Substitutions in a minibinder against an AbiEii/AbiGii family nucleotidyl transferase

The target is a nucleotidyl transferase of the AbiEii/AbiGii toxin family from Hyphomicrobiales.

Target sequence: MIAEKFQAMVALGRVNTRMKDFYDIWILSRTFAFDDNRLARAIFATFERRQTAFPEDPPDAVTRAFAADEQKQHQWRAFIEDVAHDPGDLAKVVADIAEFLMPHAIRARSMGR

Starting binder sequence: SLEARIREFRRRMRNFLRQIDQVLDEVAEYEDEELEELAAELQEHKDAIQEKVASAGEVTDEEEFNKFEDEVGKIVEAAQDKIDEIEELIEAQ

Here is the predicted structure of the unmutated complex.
């Protein structure tokens, strides 16, 4: 679930508009503790299965530039009107997601060496 | 540059279309009526995305291309939702 959502963020770049994925990753990271090795293995397996290159740099979807985009901010505000837990603005969520995911992505990348 | 953006857009969409093809191929192995219906819906999204990829070169203005990408993003989101439905049903088999 998290691994597939992250893979989509990497693969689709700016075309990715599925704001529920940002929310889902954010809420799961706030709600549950994750085994670092299990999550990294899930990311590795998903990227291999979907033939997705591992990012060397932060992917577009977890950058400040992405979060500053007015169209993305509009989409985010519309999406979060109905969610159970207000996550705040897109900039905060993207920063939280990057802090959560990037260590696991780096670990997953090293598994393909 | 706009040309570089169009090339990157096309590359990403062609990769996504291949992912759709893999899902459609997998569905064919199950001979399941519900999966076949979901696959038909996914095929419609694939066709719409292919049409957008073909016309991307006709966009000559960066602001116009931003709107074009947003339109494609909505179709891609629908396709991603359909892929998730299909994969969940396959896992339940």
């Amino acid at each position: 679930m998290i691994a597939e959502k992250f893979q989509a963020m990497v693969a689709l770049g700016r075309v990715n508009t599925r704001m529920k994925d940002f929310y889902d990753i954010w809420i799961l990271s706030r709600t549950f503790a994750f085994d670092d090795n299990r999550l990294a293995r899930a990311i590795f397996a998903t990227f291999e299965r979907r033939q997705t290159a591992f990012p060397e740099d932060p992917p577009d979807a977890v950058t400040r530039a992405f979060a500053a985009d007015e169209q993305k901010q509009h989409q985010w505000r519309a999406f979060i009107e109905d969610v159970a837990h207000d996550p705040g603005d897109l900039a905060k969520v993207v920063a939280d997601i990057a802090e959560f995911l990037m260590p696991h992505a780096i670990r997953a990348r090293s598994m393909g060496r | 540059s706009l040309e570089a953006r169009i090339r990157e857009f096309r590359r990403r969409m062609r990769n996504f279309l291949r992912q759709i093809d893999q899902v459609l191929d997998e569905v064919a192995e199950y001979e399941d009526e519900e999966l076949e219906e979901l696959a038909a819906e996914l095929q419609e999204h694939k066709d719409a995305i292919q049409e957008k990829v073909a016309s991307a070169g006709e966009v000559t203005d960066e602001e116009e291309f931003n709107k074009f990408e947003d339109e494609v993003g909505k179709i891609v989101e629908a396709a991603q939702d359909k892929i998730d439905e299909i994969e969940e049903l396959i896992e339940a088999q």

All structures and binding effects described here are computed, and none has been measured.

In silico, the affinity of the Leu17Met, Glu77Ser, Gln80Thr variant improves over the starting design. On the binder's third helix, Glu77 and Gln80 rest against target Arg18. Ser77 and Thr80 keep that contact, and the serine adds hydrogen bonding, so shorter side chains may let the arginine settle closer. Position 17, on the first helix, has no steady target contact before or after. No single substitution can be credited, and all three carry forward as the running best.

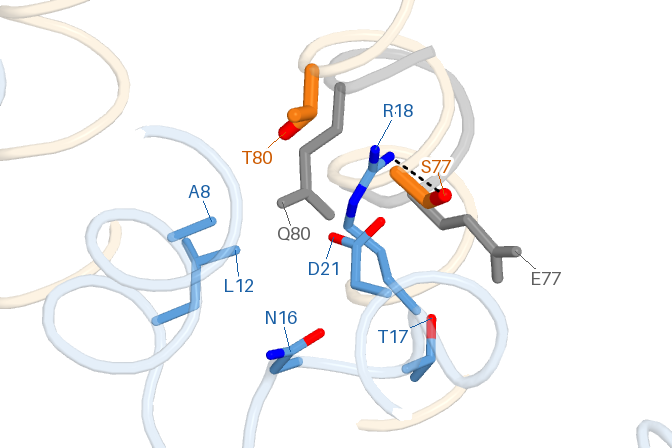
Gln80Thr and Glu77Ser near target Thr17 and Arg18, with old side chains gray, new ones orange and target residues blue. Dashes in these pictures mark polar contacts in a single prediction; the text goes by what most predictions agree on, which may be fewer bonds.

Variant Val76Ile behaves as a severely compromised binder in the prediction. Val76, on the third helix, lies against target Leu12 and Val15, whereas isoleucine keeps only Leu12, and neighboring binder Ser77 loses its packing against target Arg18. The extra methylene group probably crowds a tight spot.

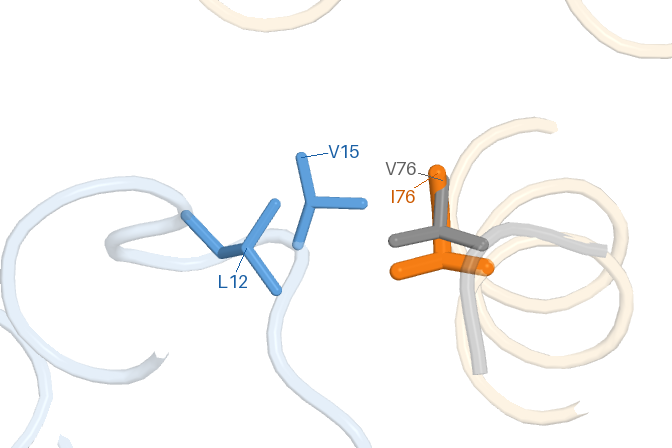
Val76Ile with target Leu12 and Val15.

The Asp70Ser, Val72Trp, Glu87Gln variant is set against the running best, and its predicted binding is far inferior. Along the third helix, Asp70 hydrogen-bonds to target Gln71 and Gln75, Val72 grazes target Val15, and Glu87 forms salt bridges with target Arg49 and Arg50. The variant cannot be placed reliably on the target. The bulky tryptophan is a plausible cause, but it is not tested alone.

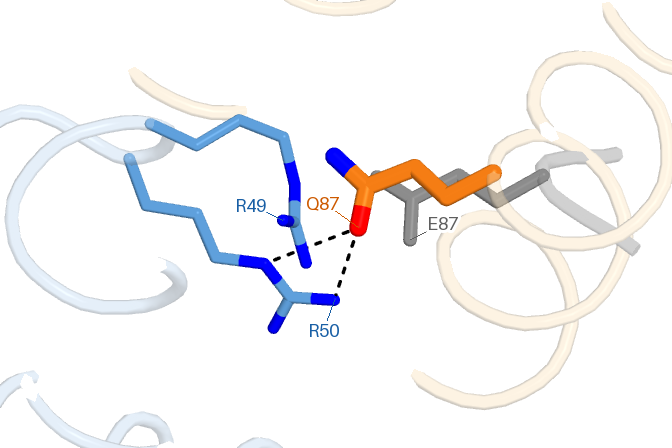
Glu87Gln with target Arg49 and Arg50.

Let's talk about Gln19Tyr, Ser77Ala and Glu87Gln. Together they badly hurt predicted binding. Tyrosine puts a large ring on the first helix, where Gln19 only brushes target Gln7 and Arg50. Alanine removes the hydroxyl beside target Arg18, and glutamine removes the charge facing target Arg49 and Arg50. No trustworthy bound arrangement emerges, and the blame cannot be divided.

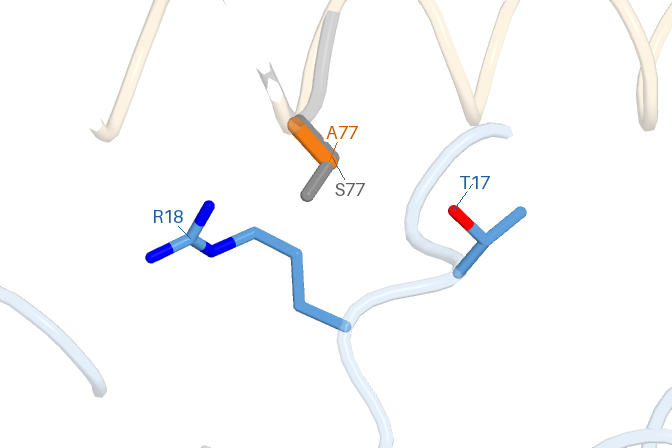
Ser77Ala near target Thr17 and Arg18, with the variant overlaid on the earlier design's pose.

If Gln19His is introduced into the binder, binding is expected to weaken sharply. Histidine leans on target Arg50 more than the glutamine does, but binder Asp84 loses its salt bridge to that arginine. The hydrogen bonds from binder Gln22 to target Gln51 and binder Asn66 to target Gln71 also go. A rigid ring here seems to disturb the fit well beyond its own neighborhood.

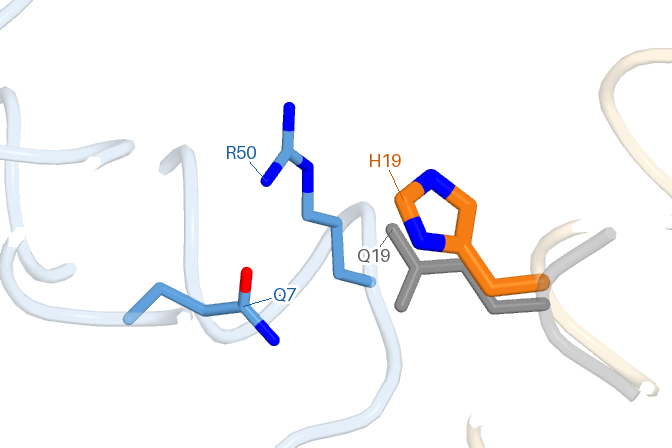
Gln19His with target Gln7 and Arg50.

In silico, the Glu87Leu variant's affinity is on par with the running best. Leucine gives up the salt bridges to target Arg49 and Arg50 and scarcely reaches either residue. Binder Glu26 picks up Arg49, which may compensate, so the charge at position 87 appears dispensable. The running best keeps its glutamate.

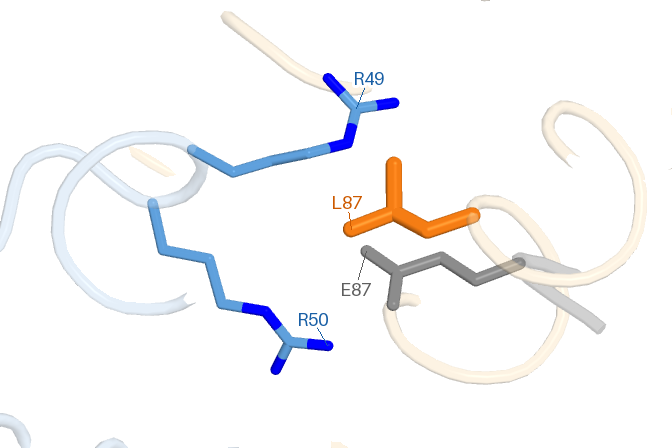
Glu87Leu with target Arg49 and Arg50.

Variant Asp81Gly is modelled as a much poorer binder. Asp81, on the third helix, forms a salt bridge with target Arg18, and with glycine there the complex has no dependable geometry. Losing the charge is one likely cost, though glycine also tends to destabilize a helix, and this variant cannot separate the two.

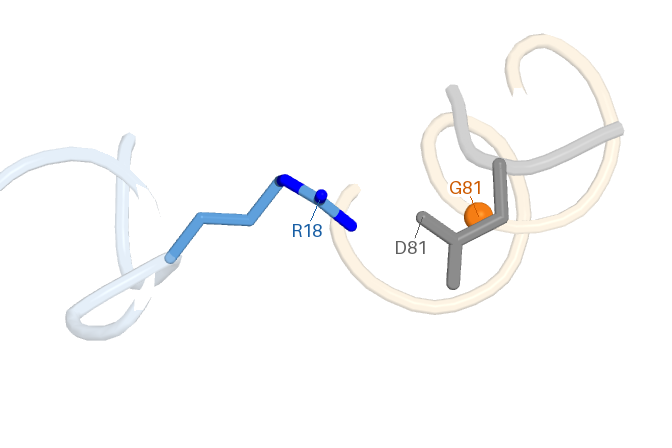
Asp81Gly with target Arg18.

Set against the running best, the Gln19Arg variant is predicted to bind less well. It replaces a neutral side chain with a positive one close to target Arg50, and the binder's hydrogen bonds to target Gln51 and Gln71 disappear. Repulsion between the arginines is a reasonable explanation, perhaps along with the added length.

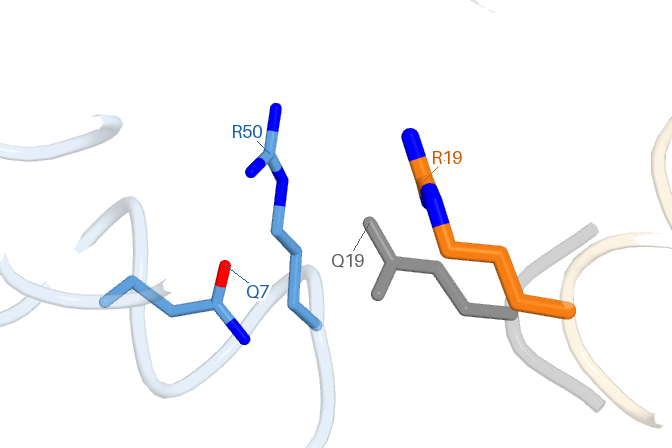
Gln19Arg with target Gln7 and Arg50.

Next consider Glu69Trp with Asp70Leu. The pair greatly harms computed binding. On the third helix, Trp69 trades a salt bridge with target Arg14 for a hydrogen bond to its backbone and packing against target Arg14, Val15 and Gln71. Leu70 touches target Gln71 and Gln75 but cannot hydrogen-bond to them as the aspartate does. Binder Arg12 also loses its salt bridge to target Asp60, and binder Ser77 a hydrogen bond to target Arg18. Greasy bulk seems a poor exchange on this largely polar surface.

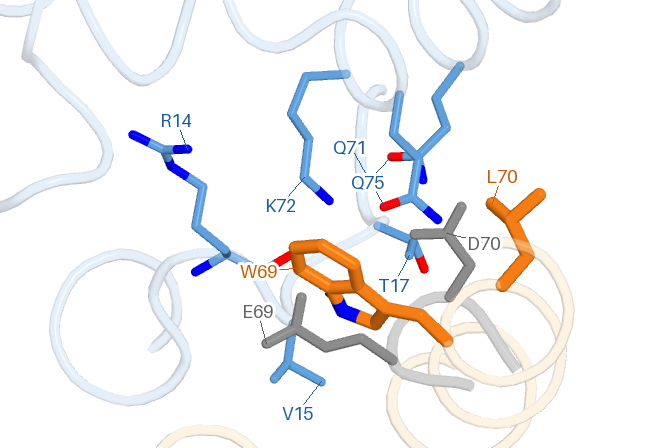
Glu69Trp and Asp70Leu with target Arg14, Val15, Gln71 and Gln75.

If Gln22His is introduced, binding is predicted to improve. Gln22, on the first helix, hydrogen-bonds to Gln51 in a target loop. Histidine preserves that bond and also lies against Gln51, so the ring probably helps by adding contact surface without sacrificing polarity. This variant becomes the running best.

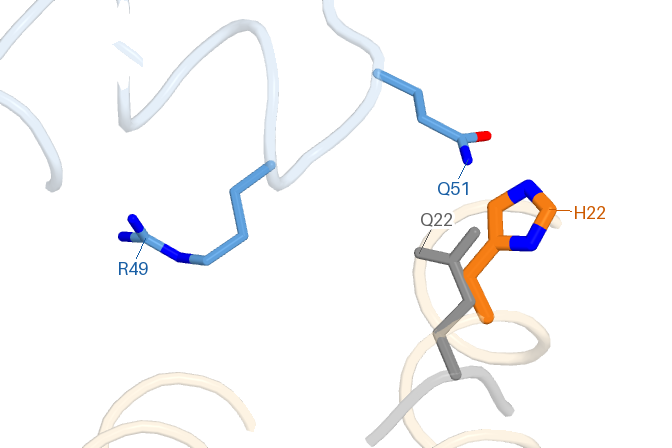
Gln22His with target Arg49 and Gln51.

In silico, the Gln19Glu variant's affinity declines relative to the running best. In this background, Gln19 hydrogen-bonds to target Gln7 and rests against target Arg50. Glutamate does both and adds a salt bridge to Arg50, so the contacts do not explain the decline. An extra ion pair is no guarantee of a gain.

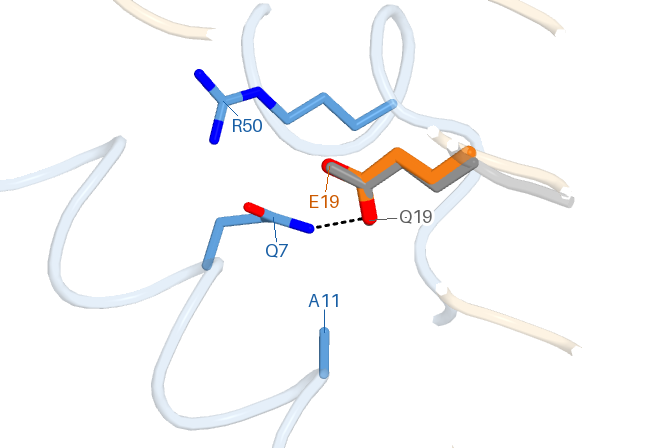
Gln19Glu with target Gln7, Ala11 and Arg50.

Variant Asn66Leu behaves, in the model, as a binder equivalent to the running best. Asn66, on the third helix, only skims target Arg14 and Gln71. Leucine settles against Gln71, and binder Glu69 gains contact with target Val15, but this added packing apparently counts for little. Asn66 stays.

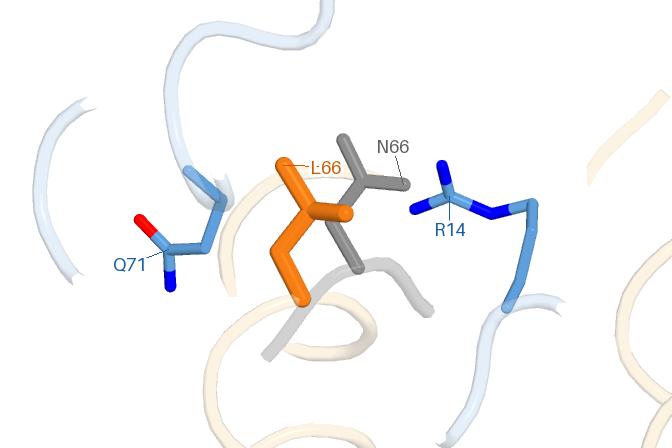
Asn66Leu with target Arg14 and Gln71.

The His22Gln, Ser77Glu, Thr80Gln variant is compared with the running best, and its computed binding is inferior. All three positions revert to their starting residues. Gln22 now hardly reaches target Gln51, while Glu77 and Gln80 still touch target Arg18 but without the serine's hydrogen bonding. Binder Asp84 switches from target Arg50 to Arg18, and the binder's links to target Gln7 and Arg14 are lost. The result supports the reverted substitutions as a group.

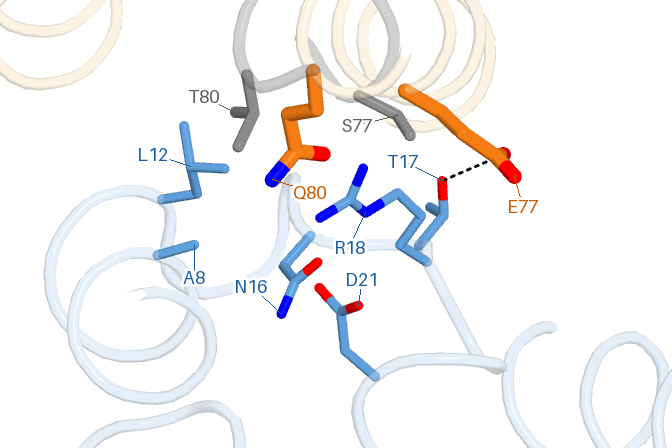
Thr80Gln and Ser77Glu near target Thr17 and Arg18.

Now take Val76Ala with Thr80Val. Together they help predicted binding. Ala76 still reaches target Leu12 despite its smaller size. Val80 replaces threonine's hydroxyl with a methyl group, keeps the contact with target Arg18 and adds one with target Ala8. The third helix may sit more snugly, which would fit the poor showing of Ile76, although neither substitution is isolated. Both enter the running best.

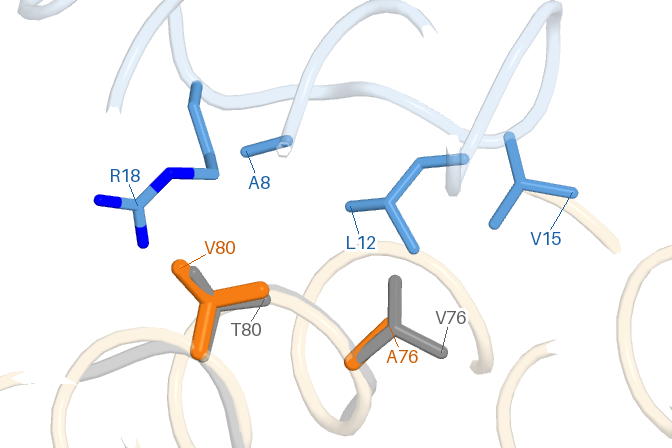
Thr80Val and Val76Ala with target Ala8, Leu12, Val15 and Arg18.

If Asp70Ser and Glu87Asp are introduced, binding is expected to stay about the same. Ser70 loses the hydrogen bond to target Gln75, while the shorter Asp87 retains the salt bridges to target Arg49 and Arg50. Binder Asn66 and Ile83 gain contact with target Gln71 and Arg50, respectively. The pair is not kept, but the tolerance for Ser70 and, earlier, Leu87 strengthens the suspicion against Trp72.

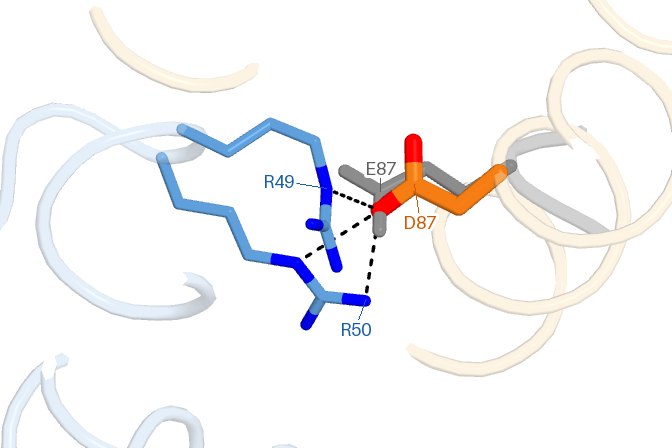
Glu87Asp with target Arg49 and Arg50.

In silico, the Glu44Ala, Val80Thr variant's affinity matches the running best, which stays unchanged. Position 44, on the second helix, makes no lasting target contact with either residue. Thr80 keeps target Arg18 but loses target Ala8. That contact therefore looks optional, hinting that Ala76 matters more than Val80 in the earlier gain.

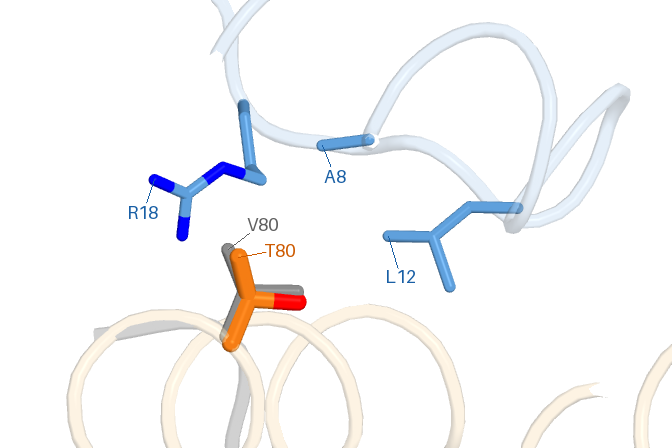
Val80Thr with target Ala8, Leu12 and Arg18.

Variant Gln19Phe, Asp81Glu, Asp84Ser is predicted to be a heavily compromised binder. Phe19 rests against target Arg50 but cannot hydrogen-bond to target Gln7, and Ser84, on the third helix, gives up the salt bridge to Arg50. Glu81 preserves the bridge to target Arg18. Changing both of these Arg50 partners may be the problem, consistent with the other rings at position 19, but the effects are not separable.

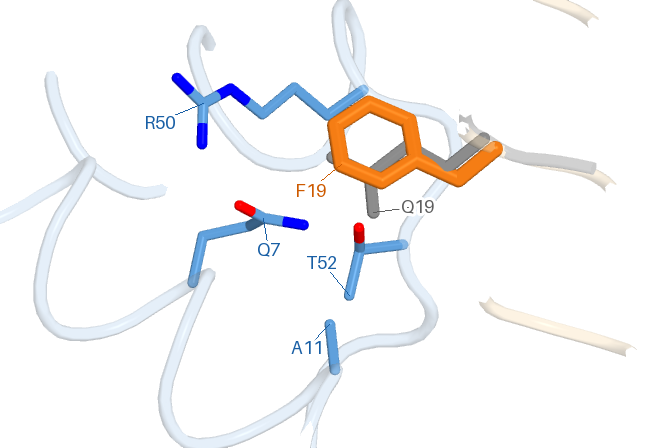
Gln19Phe with target Gln7, Ala11, Arg50 and Thr52.

The Arg12Gln, Gln19Glu, Lys74Gln variant is set against the running best, and their predicted binding is indistinguishable. On the first helix, Gln12 loses the salt bridge to target Asp60 but hydrogen-bonds to the backbone of target Val10 and Ala11 and stays against target Leu12 and Gly13. Glu19 hydrogen-bonds to target Gln7 and Thr52, and position 74 only grazes target Thr17 either way. Glu19 is thus tolerated in this company, for reasons the contacts leave open. None of these substitutions is retained.

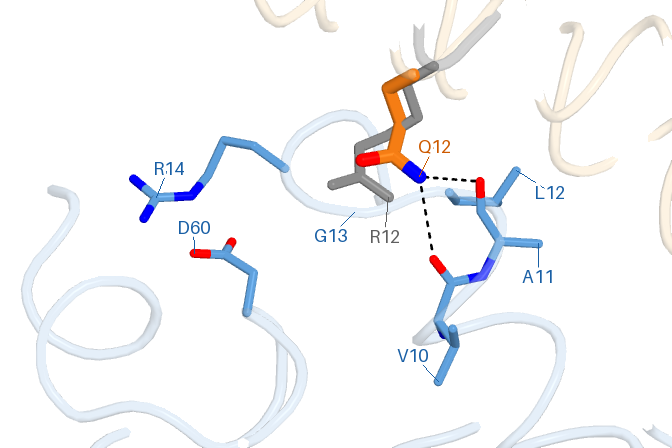
Arg12Gln with target Val10, Ala11, Leu12, Gly13 and Asp60.

The best design overall carries Leu17Met, Gln22His, Val76Ala, Glu77Ser and Gln80Val. Its interface is modelled with confidence, and it is predicted to bind far better than the starting design.

Final binder sequence: SLEARIREFRRRMRNFMRQIDHVLDEVAEYEDEELEELAAELQEHKDAIQEKVASAGEVTDEEEFNKFEDEVGKIASAAVDKIDEIEELIEAQ

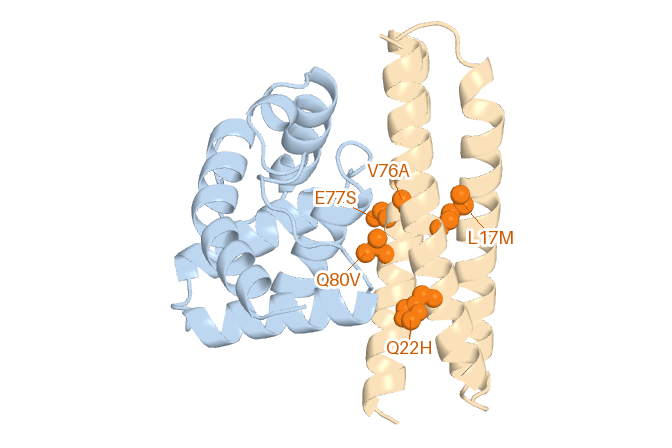
The final complex, with the target pale blue, the binder pale orange and side chains that differ from the start as orange spheres.

For this target, the predictions favor a close fit of the binder's first and third helices around target Leu12, Val15 and Arg18. Binder Phe9, Met13 and Phe16 supply hydrophobic contact to the first two, though they are never varied. The favored arrangement on the third helix is a small residue at 76, serine at 77, valine or threonine at 80, and an acid at 81 to pair with target Arg18. Around target Arg50 and Gln51, it is glutamine at binder position 19, histidine at 22 and probably aspartate at 84. Binder positions 12, 66, 70 and 87 accept some change, and not every salt bridge is needed. The predictions argue against extra bulk at 76, glycine at 81, rings or a positive charge at 19, and large hydrophobic residues replacing the acidic pair at 69 and 70.